The target is a kinesin light chain from the Leotiomyceta group of fungi, and the binder is a helical miniprotein of 86 residues.

Target sequence: MANLASTYWNQGRWKEAESLEVQVMETMKTVLGPDHPDTLTSMANLASTYRNQGRWKEAESLEVQVMETIKTVLGPDHPDTLTSMANLAFTWNSQGRDDKAFELMEQTGV

Starting binder: MSSSSKDEIKIRFRILLARILVRIFRFLENMDEDDDSYSDFFNIENIDKFQKKIKELAEENEEFKEPASQVLKILEEVKEVIKKIQ

The two are predicted to dock like this:
Amino acid sequence: MANLASTYWNQGRWKEAESLEVQVMETMKTVLGPDHPDTLTSMANLASTYRNQGRWKEAESLEVQVMETIKTVLGPDHPDTLTSMANLAFTWNSQGRDDKAFELMEQTGV
Amino acid sequence: MSSSSKDEIKIRFRILLARILVRIFRFLENMDEDDDSYSDFFNIENIDKFQKKIKELAEENEEFKEPASQVLKILEEVKEVIKKIQ
Repeated sequence: MANLASTYWNQGRWKEAESLEVQVMETMKTVLGPDHPDTLTSMANLASTYRNQGRWKEAESLEVQVMETIKTVLGPDHPDTLTSMANLAFTWNSQGRDDKAFELMEQTGV
Repeated sequence: MSSSSKDEIKIRFRILLARILVRIFRFLENMDEDDDSYSDFFNIENIDKFQKKIKELAEENEEFKEPASQVLKILEEVKEVIKKIQ
């Protein structure tokens, strides 16, 4: 018996799934607020999807929001803050903005 | 003190919407994988039940009508994705 779900995804239905992910993330901002951990998780995961697609500008937009929010809520030394900064640095490196990425990672002191 | 029941109901409705949104997000994130835990929970019948519950609660909670409408719209689109996969 063929796995229709696996076949369907191999035919490139990612754009429809992405559109829903964006709507979910934006609705979470409305329902839970932009600072809520679940909202931040959805933003970080969508940013990762954009990085995997090479859509660095879209990833950067979400990663800056996530990093600034987590830093304010949890502090500059919290492991989740450090992870968010590393994600943004990776995105900046991929855009050829190595000076910005290096500068950000120096702030971690790690 | 006794008014905390009204505040508790509003909090529970917000949590319901949030949990549904998180589960939709997990479902969409994992559609490429053979992870049956989310597909068992998210089927047409269960989505219809979620939509009915949200509609009922939204009629009783004016301040949540807008976010409830957004969640209902997303759930309808999720049903369309599931129909195309099945």

The site is helical, with a nonpolar strip formed by target L20, V24, M28, V31 and L32, bordered by polar residues such as E16, E21, Q23 and N45. The binder approaches it with its first and third helices. Every structure here, and every gain, loss or tie, is a computational estimate and not a measurement. Each step makes replacements in the parent, the best binder so far, and is compared with it.

## Step 1: Positions 34, 55 and 74

Binder I74 rests on target Q23 and V24, while D34 and K55 have no stable partner. What do D34E, K55E and I74L do together?

Prediction: The variant scores below the parent. L74 keeps both contacts and neither glutamate finds one. Binder R14 gains a hydrogen bond to the target V31 backbone, but binder L21 leaves target V24 and binder E29 loses its bond to target N45, losses that may outweigh the gain.

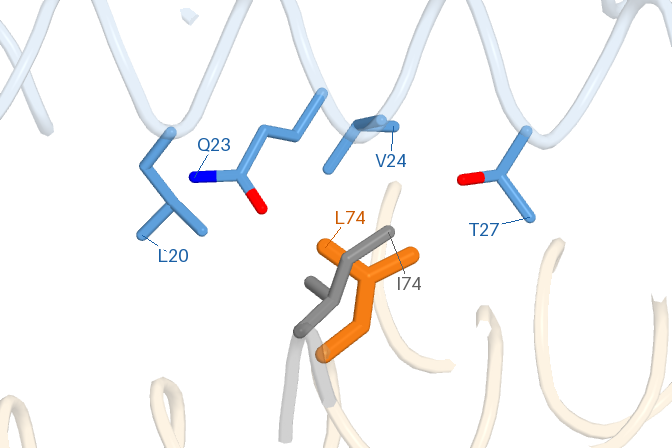
I74L near target L20, Q23, V24 and T27, with the old side chain gray, the new one orange and target residues blue. The close-ups each come from a single predicted structure, whose polar contacts are dashed; the discussion ignores those that don't recur across predictions.

## Step 2: Positions 21 and 26

Binder L21 lies against target V24, T27, M28 and V31, whereas R26 has no lasting contact. How does the binder take L21Y with R26N?

Prediction: The pair is computed to be strongly unfavorable, and the binder cannot be placed reliably. A bulky ring with a hydroxyl may fit poorly where leucine meets four residues.

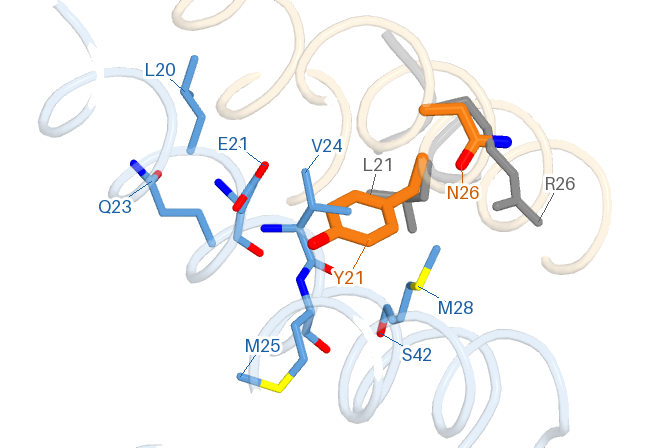
L21Y and R26N overlaid on the parent's pose, near target residues including V24 and M28.

## Step 3: Positions 29, 34 and 70

Binder E29 hydrogen-bonds to target N45, binder Q70 leans on target T27, and D34 has no steady partner. What follows from E29H, D34T and Q70H?

Prediction: The variant scores level with the parent, which stays. H29 bonds to target E21 and rests on N45, H70 only grazes target T27, and T34 stays free. Binder R14 adds bonds to the target backbone, yet the changes apparently balance out.

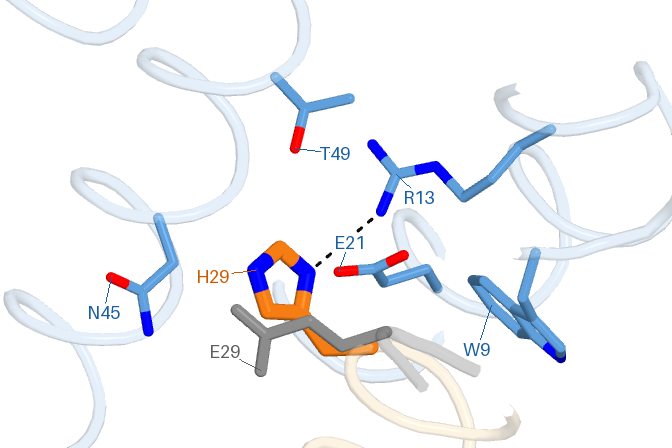
E29H among target W9, R13, E21, N45 and T49.

## Step 4: Positions 21 and 84

Binder K84 forms a salt bridge with target E16, and binder L21 sits on the nonpolar strip. Where do L21Y and K84N leave the design?

Prediction: It scores far below the parent, with no dependable docking. Asparagine cannot form the salt bridge, but L21Y is shared with step 2, which casts more suspicion on the tyrosine.

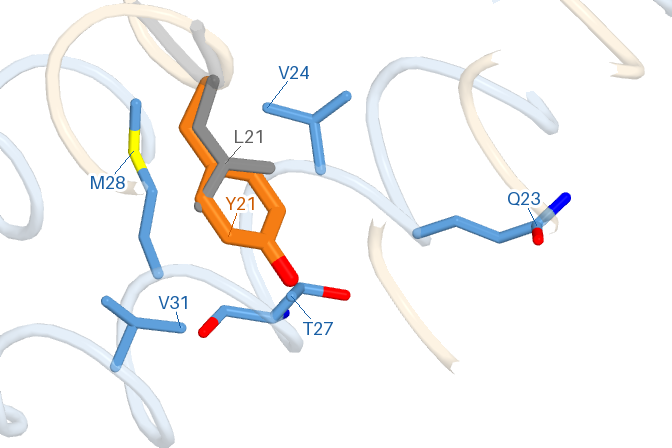
L21Y overlaid on the parent's pose, beside target V24, T27, M28 and V31.

## Step 5: Positions 31 and 74

Binder M31 brushes target A17, and binder I74 contacts target Q23 and V24. What comes of M31V with I74L?

Prediction: The combination is computed to be highly unfavorable, leaving the binding mode uncertain. Both replacements keep nonpolar character, and the contacts do not explain so large a drop.

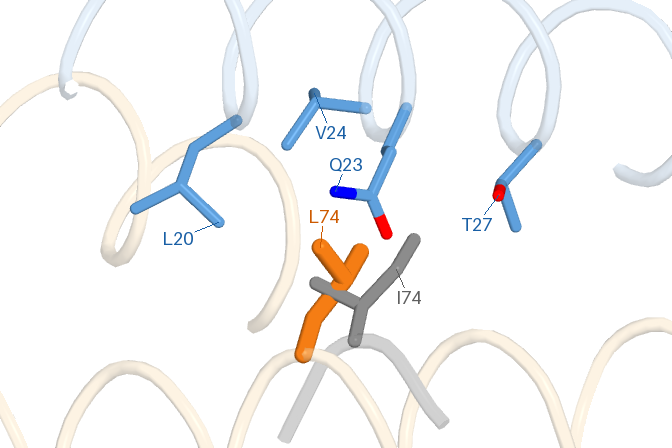
I74L with target L20, Q23, V24 and T27.

## Step 6: Positions 17 and 84

Binder L17 lies on target V31, and binder K84 pairs with target E16. How do L17Y and K84R fare?

Prediction: They score well below the parent, and no trustworthy complex emerges. Arginine preserves the positive charge, so the larger ring at 17 seems the likelier cause.

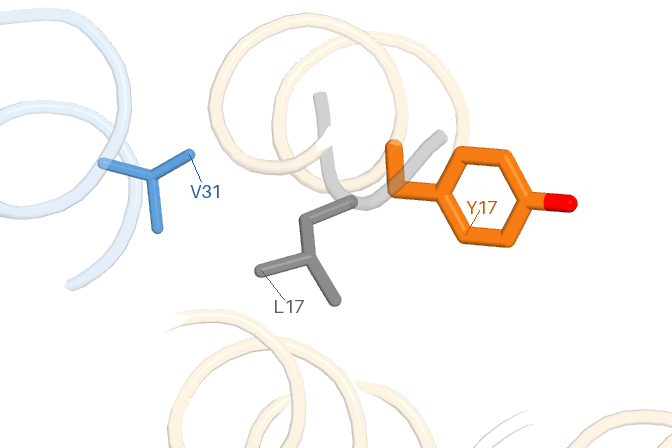
L17Y overlaid on the parent's pose, next to target V31.

## Step 7: Positions 74 and 81

Binder V81 only just reaches target L20, and binder I74 sits against target Q23 and V24. What is the effect of I74L with V81F?

Prediction: The pair is computed to be favorable and gives the new parent. The binder shifts, with L74 on target V24 and T27 and F81 spread over target E16, A17 and L20. Binder R14 also bonds to the backbone of target V31 and L32. The ring plausibly covers surface that valine cannot reach, though its effect is not separated from that of I74L.

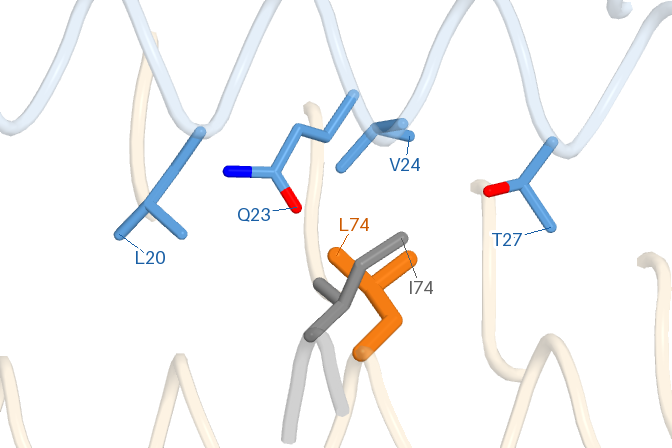
I74L beside target L20, Q23, V24 and T27.

## Step 8: Positions 21, 24 and 85

Binder L21 now touches target T27, M28 and L32, binder I24 meets target V24, and binder I85 meets target R13. What do L21Y, I24L and I85L bring?

Prediction: The variant scores far below the parent and has no convincing placement. The two isoleucine replacements are mild, so tyrosine at 21 is again the main suspect.

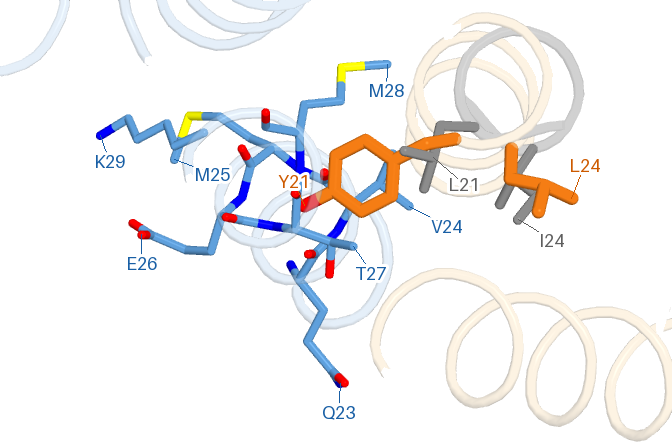
L21Y and I24L overlaid on the parent's pose, near target residues including V24, T27 and M28.

## Step 9: Positions 18, 71 and 81

Binder A18 contacts target L32, binder V71 skims target T27 and V31, and binder F81 covers target E16, A17 and L20. How do A18G, V71E and F81W compare?

Prediction: Together they are computed to be very unfavorable, and the docking is unresolved. Glycine can weaken a helix, glutamate puts charge near nonpolar surface, and tryptophan may be too large. Any of these could be responsible.

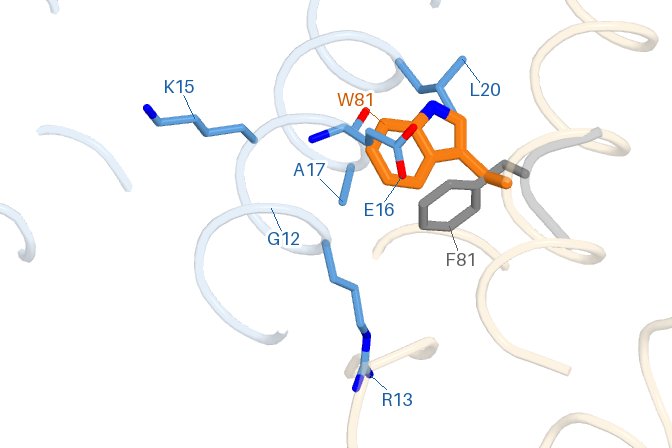
F81W overlaid on the parent's pose, near target residues including E16, A17 and L20.

## Step 10: Positions 25, 29 and 32

Binder F25 touches target E21, V24, S42 and N45. Binder E29 rests on target N45 and bonds through its backbone to target E21, while binder D32 hardly reaches target W14. What happens with F25L, E29R and D32L?

Prediction: This variant scores above the parent and takes its place. R29 forms a salt bridge with target E21, lies along N45, and hydrogen-bonds to the N45 backbone and to T49. L32 settles on target W14 and A17, and the smaller L25 keeps target V24 and S42. A positive charge facing an acid and a nonpolar group facing tryptophan both probably help.

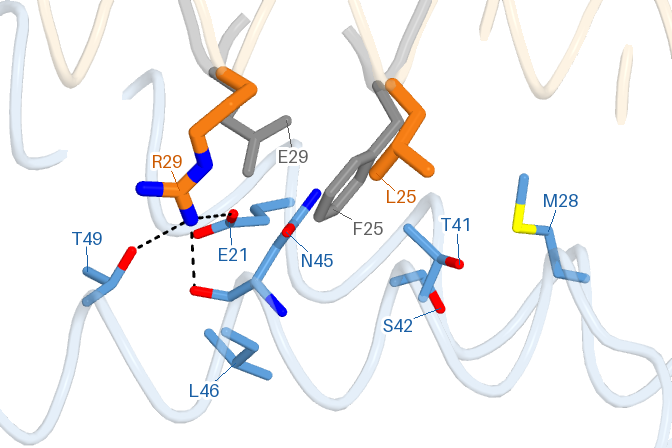
F25L and E29R with target residues including E21, S42, N45 and T49.

## Step 11: Positions 17 and 78

Binder L17 rests on target V31, and binder V78 lightly touches target L20. How do L17I and V78A affect the design?

Prediction: It scores below the parent. Both contacts persist and binder R14 gains contact with target L32, but binder L21 loses its hold on that residue. Branching closer to the backbone at 17 may disturb nearby packing.

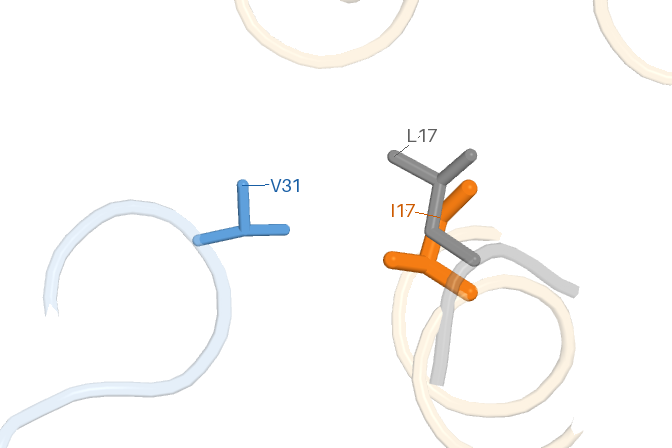
L17I against target V31.

## Step 12: Positions 17, 24 and 67

Binder L17 contacts target V31, which binder P67 also grazes, and binder I24 meets target V24. What results from L17W, I24V and P67R?

Prediction: The set is computed to be sharply unfavorable, without a credible bound arrangement. Two larger side chains may crowd target V31, while the shorter one at 24 may loosen the fit.

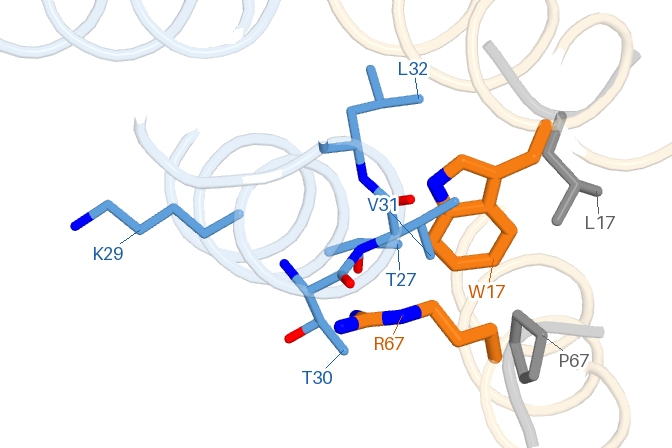
P67R and L17W overlaid on the parent's pose, around target T30, V31 and L32.

## Step 13: Positions 17, 74 and 77

Binder L17 sits on target V31, binder L74 spans target Q23, V24 and T27, and binder E77 skims target L20 and Q23. Where do L17Q, L74F and E77Q land?

Prediction: They score far below the parent, and the binder's position becomes uncertain. A polar amide against valine, or extra bulk at 74, could account for this.

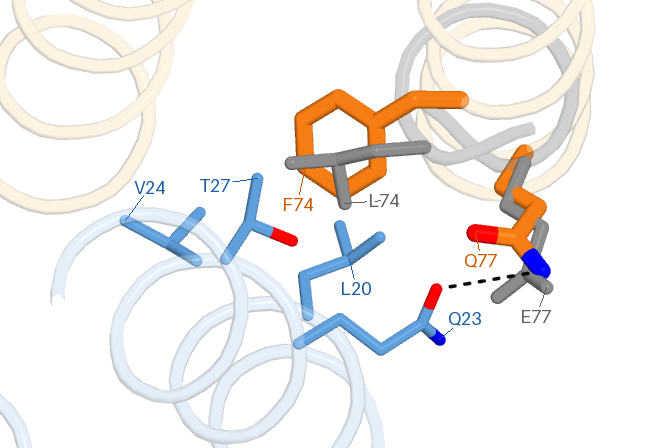
L74F and E77Q near target L20, Q23, V24 and T27.

## Step 14: Positions 14 and 22

Binder R14 hydrogen-bonds to the backbone of target V31, and binder V22 touches target D38. What do R14W and V22T change?

Prediction: The outcome is computed to be unfavorable. W14 lies on target V31 without the bond, T22 has no stable contact, and binder I85 leaves target R13. The new packing apparently does not repay these losses.

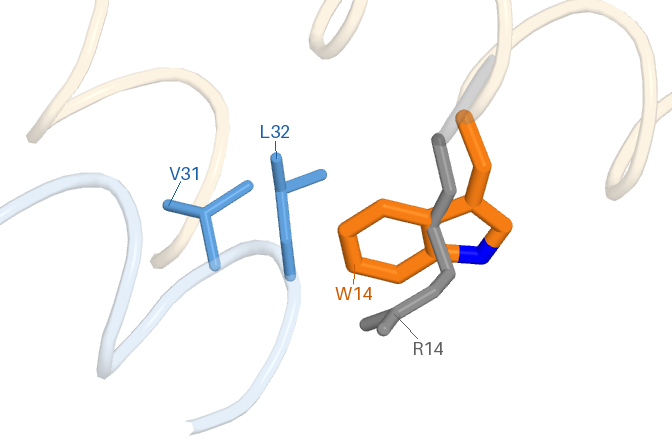
R14W beside target V31 and L32.

## Step 15: Positions 31 and 69

Binder M31 now rests on target R13, and S69 has no lasting partner. How does M31V fare with S69N?

Prediction: The pair scores above the parent and is carried forward. Binder V31 sits on target A17, while N69 stays out of contact. Valine may suit this small neighbor, but M31V was also part of the large drop in step 5, so any benefit seems to depend on the surrounding sequence.

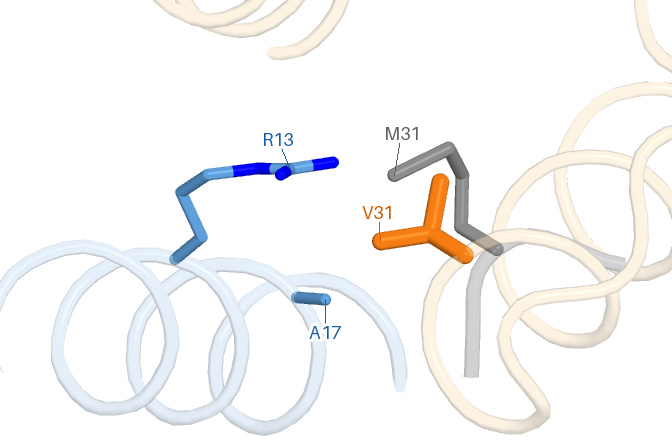
M31V near target R13 and A17.

## Step 16: Positions 28 and 29

Binder L28 lies on target A17, L20 and E21, and binder R29 links target E21, N45 and T49. What follows from L28M and R29G?

Prediction: The design scores far below the parent. M28 retains target A17 and L20, but G29 makes no steady contact. Losing the salt bridge and hydrogen bonds is the likely cause, perhaps compounded by glycine's flexibility.

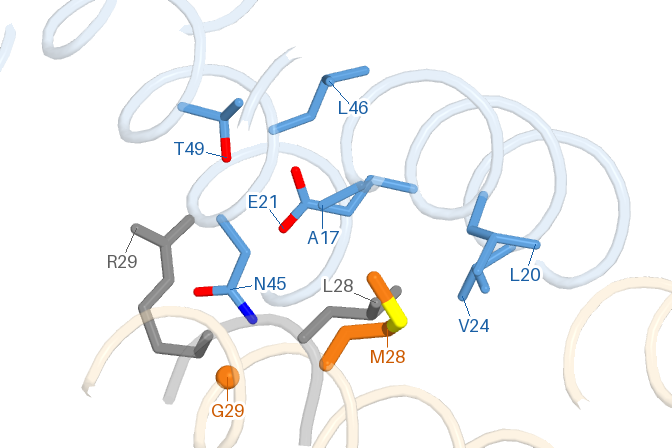
L28M and R29G with target A17, L20, E21, N45 and T49.

## Step 17: Positions 5, 34 and 70

Binder Q70 hydrogen-bonds to target T30, while S5 and D34 have no regular partners. What is the effect of S5E, D34E and Q70L?

Prediction: It is computed to be roughly neutral, so the parent stays. L70 rests on target T30, E34 reaches target W14, and E5 remains free. The added packing may offset the lost bond.

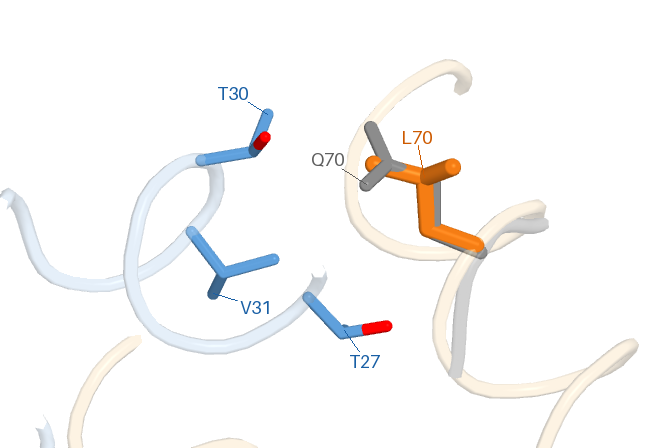
Q70L beside target T27, T30 and V31.

## Step 18: Positions 77 and 86

Binder E77 hydrogen-bonds to target Q23, and Q86 has no steady contact. What do E77D and Q86N do?

Prediction: The variant scores on a par with the parent and is not kept. D77 only brushes target L20 and Q23, N86 stays free, and binder Q70 trades its bond to target T30 for packing. These peripheral bonds appear to contribute little.

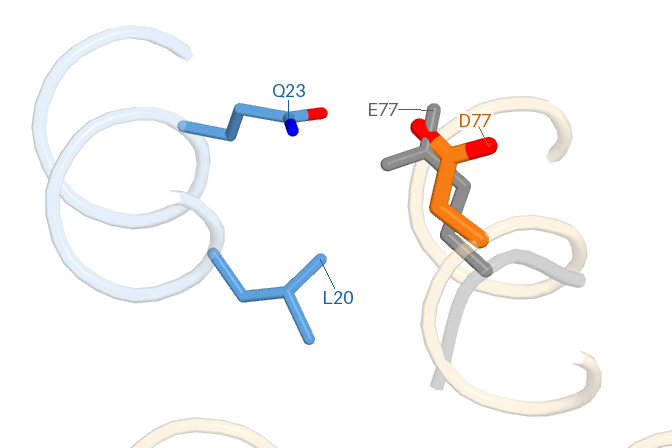
E77D near target L20 and Q23.

## Step 19: Positions 21, 29 and 74

Binder L21 contacts target T27 and M28, binder L74 contacts target V24, and binder R29 engages target E21, N45 and T49. How do L21E, R29Y and L74E fare?

Prediction: They are computed to be heavily unfavorable, and no reliable complex is found. Placing two acids on the nonpolar strip while removing a salt bridge would plausibly be costly.

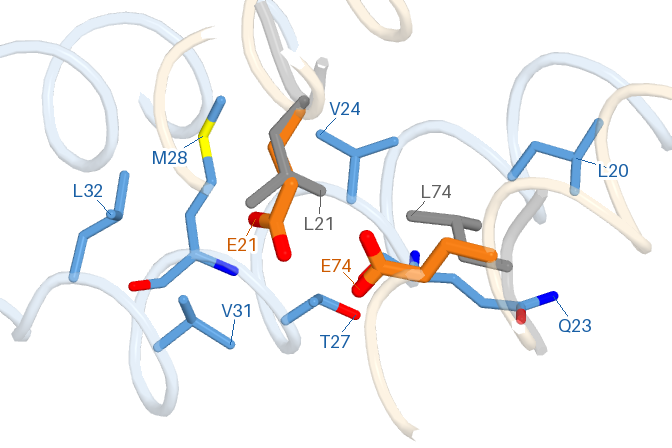
L21E and L74E overlaid on the parent's pose, near target residues including V24, T27 and M28.

## The design and its target

The best design overall comes from step 15 and carries F25L, E29R, M31V, D32L, S69N, I74L and V81F. It scores far above the start, with a confidently predicted interface.

Final binder: MSSSSKDEIKIRFRILLARILVRILRFLRNVLEDDDSYSDFFNIENIDKFQKKIKELAEENEEFKEPANQVLKLLEEVKEFIKKIQ

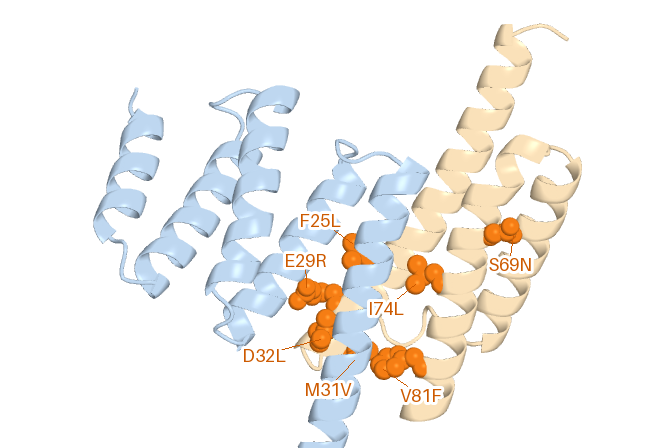
The whole final complex, with the target pale blue, the binder pale orange and side chains that differ from the start as orange spheres.

The predictions favor aliphatic side chains along the target's nonpolar strip: binder L17 on target V31, L21 on target T27 and M28, I24, L25 and L74 around target V24, and L28 on target A17 and L20. At one end, they favor binder F81 across target R13, E16, A17 and L20, and binder L32 on target W14 and A17, with binder V31 alongside.

Among polar contacts, they favor arginine at binder position 29, facing target E21, N45 and T49. Binder K84 keeps its salt bridge with target E16, while positions 70 and 77 appear more tolerant.

The computed results argue against large rings or polar groups at binder positions 17 and 21, acids on the nonpolar strip, and glycine at contact positions in the first helix. Because every step combines replacements, these preferences remain inferences.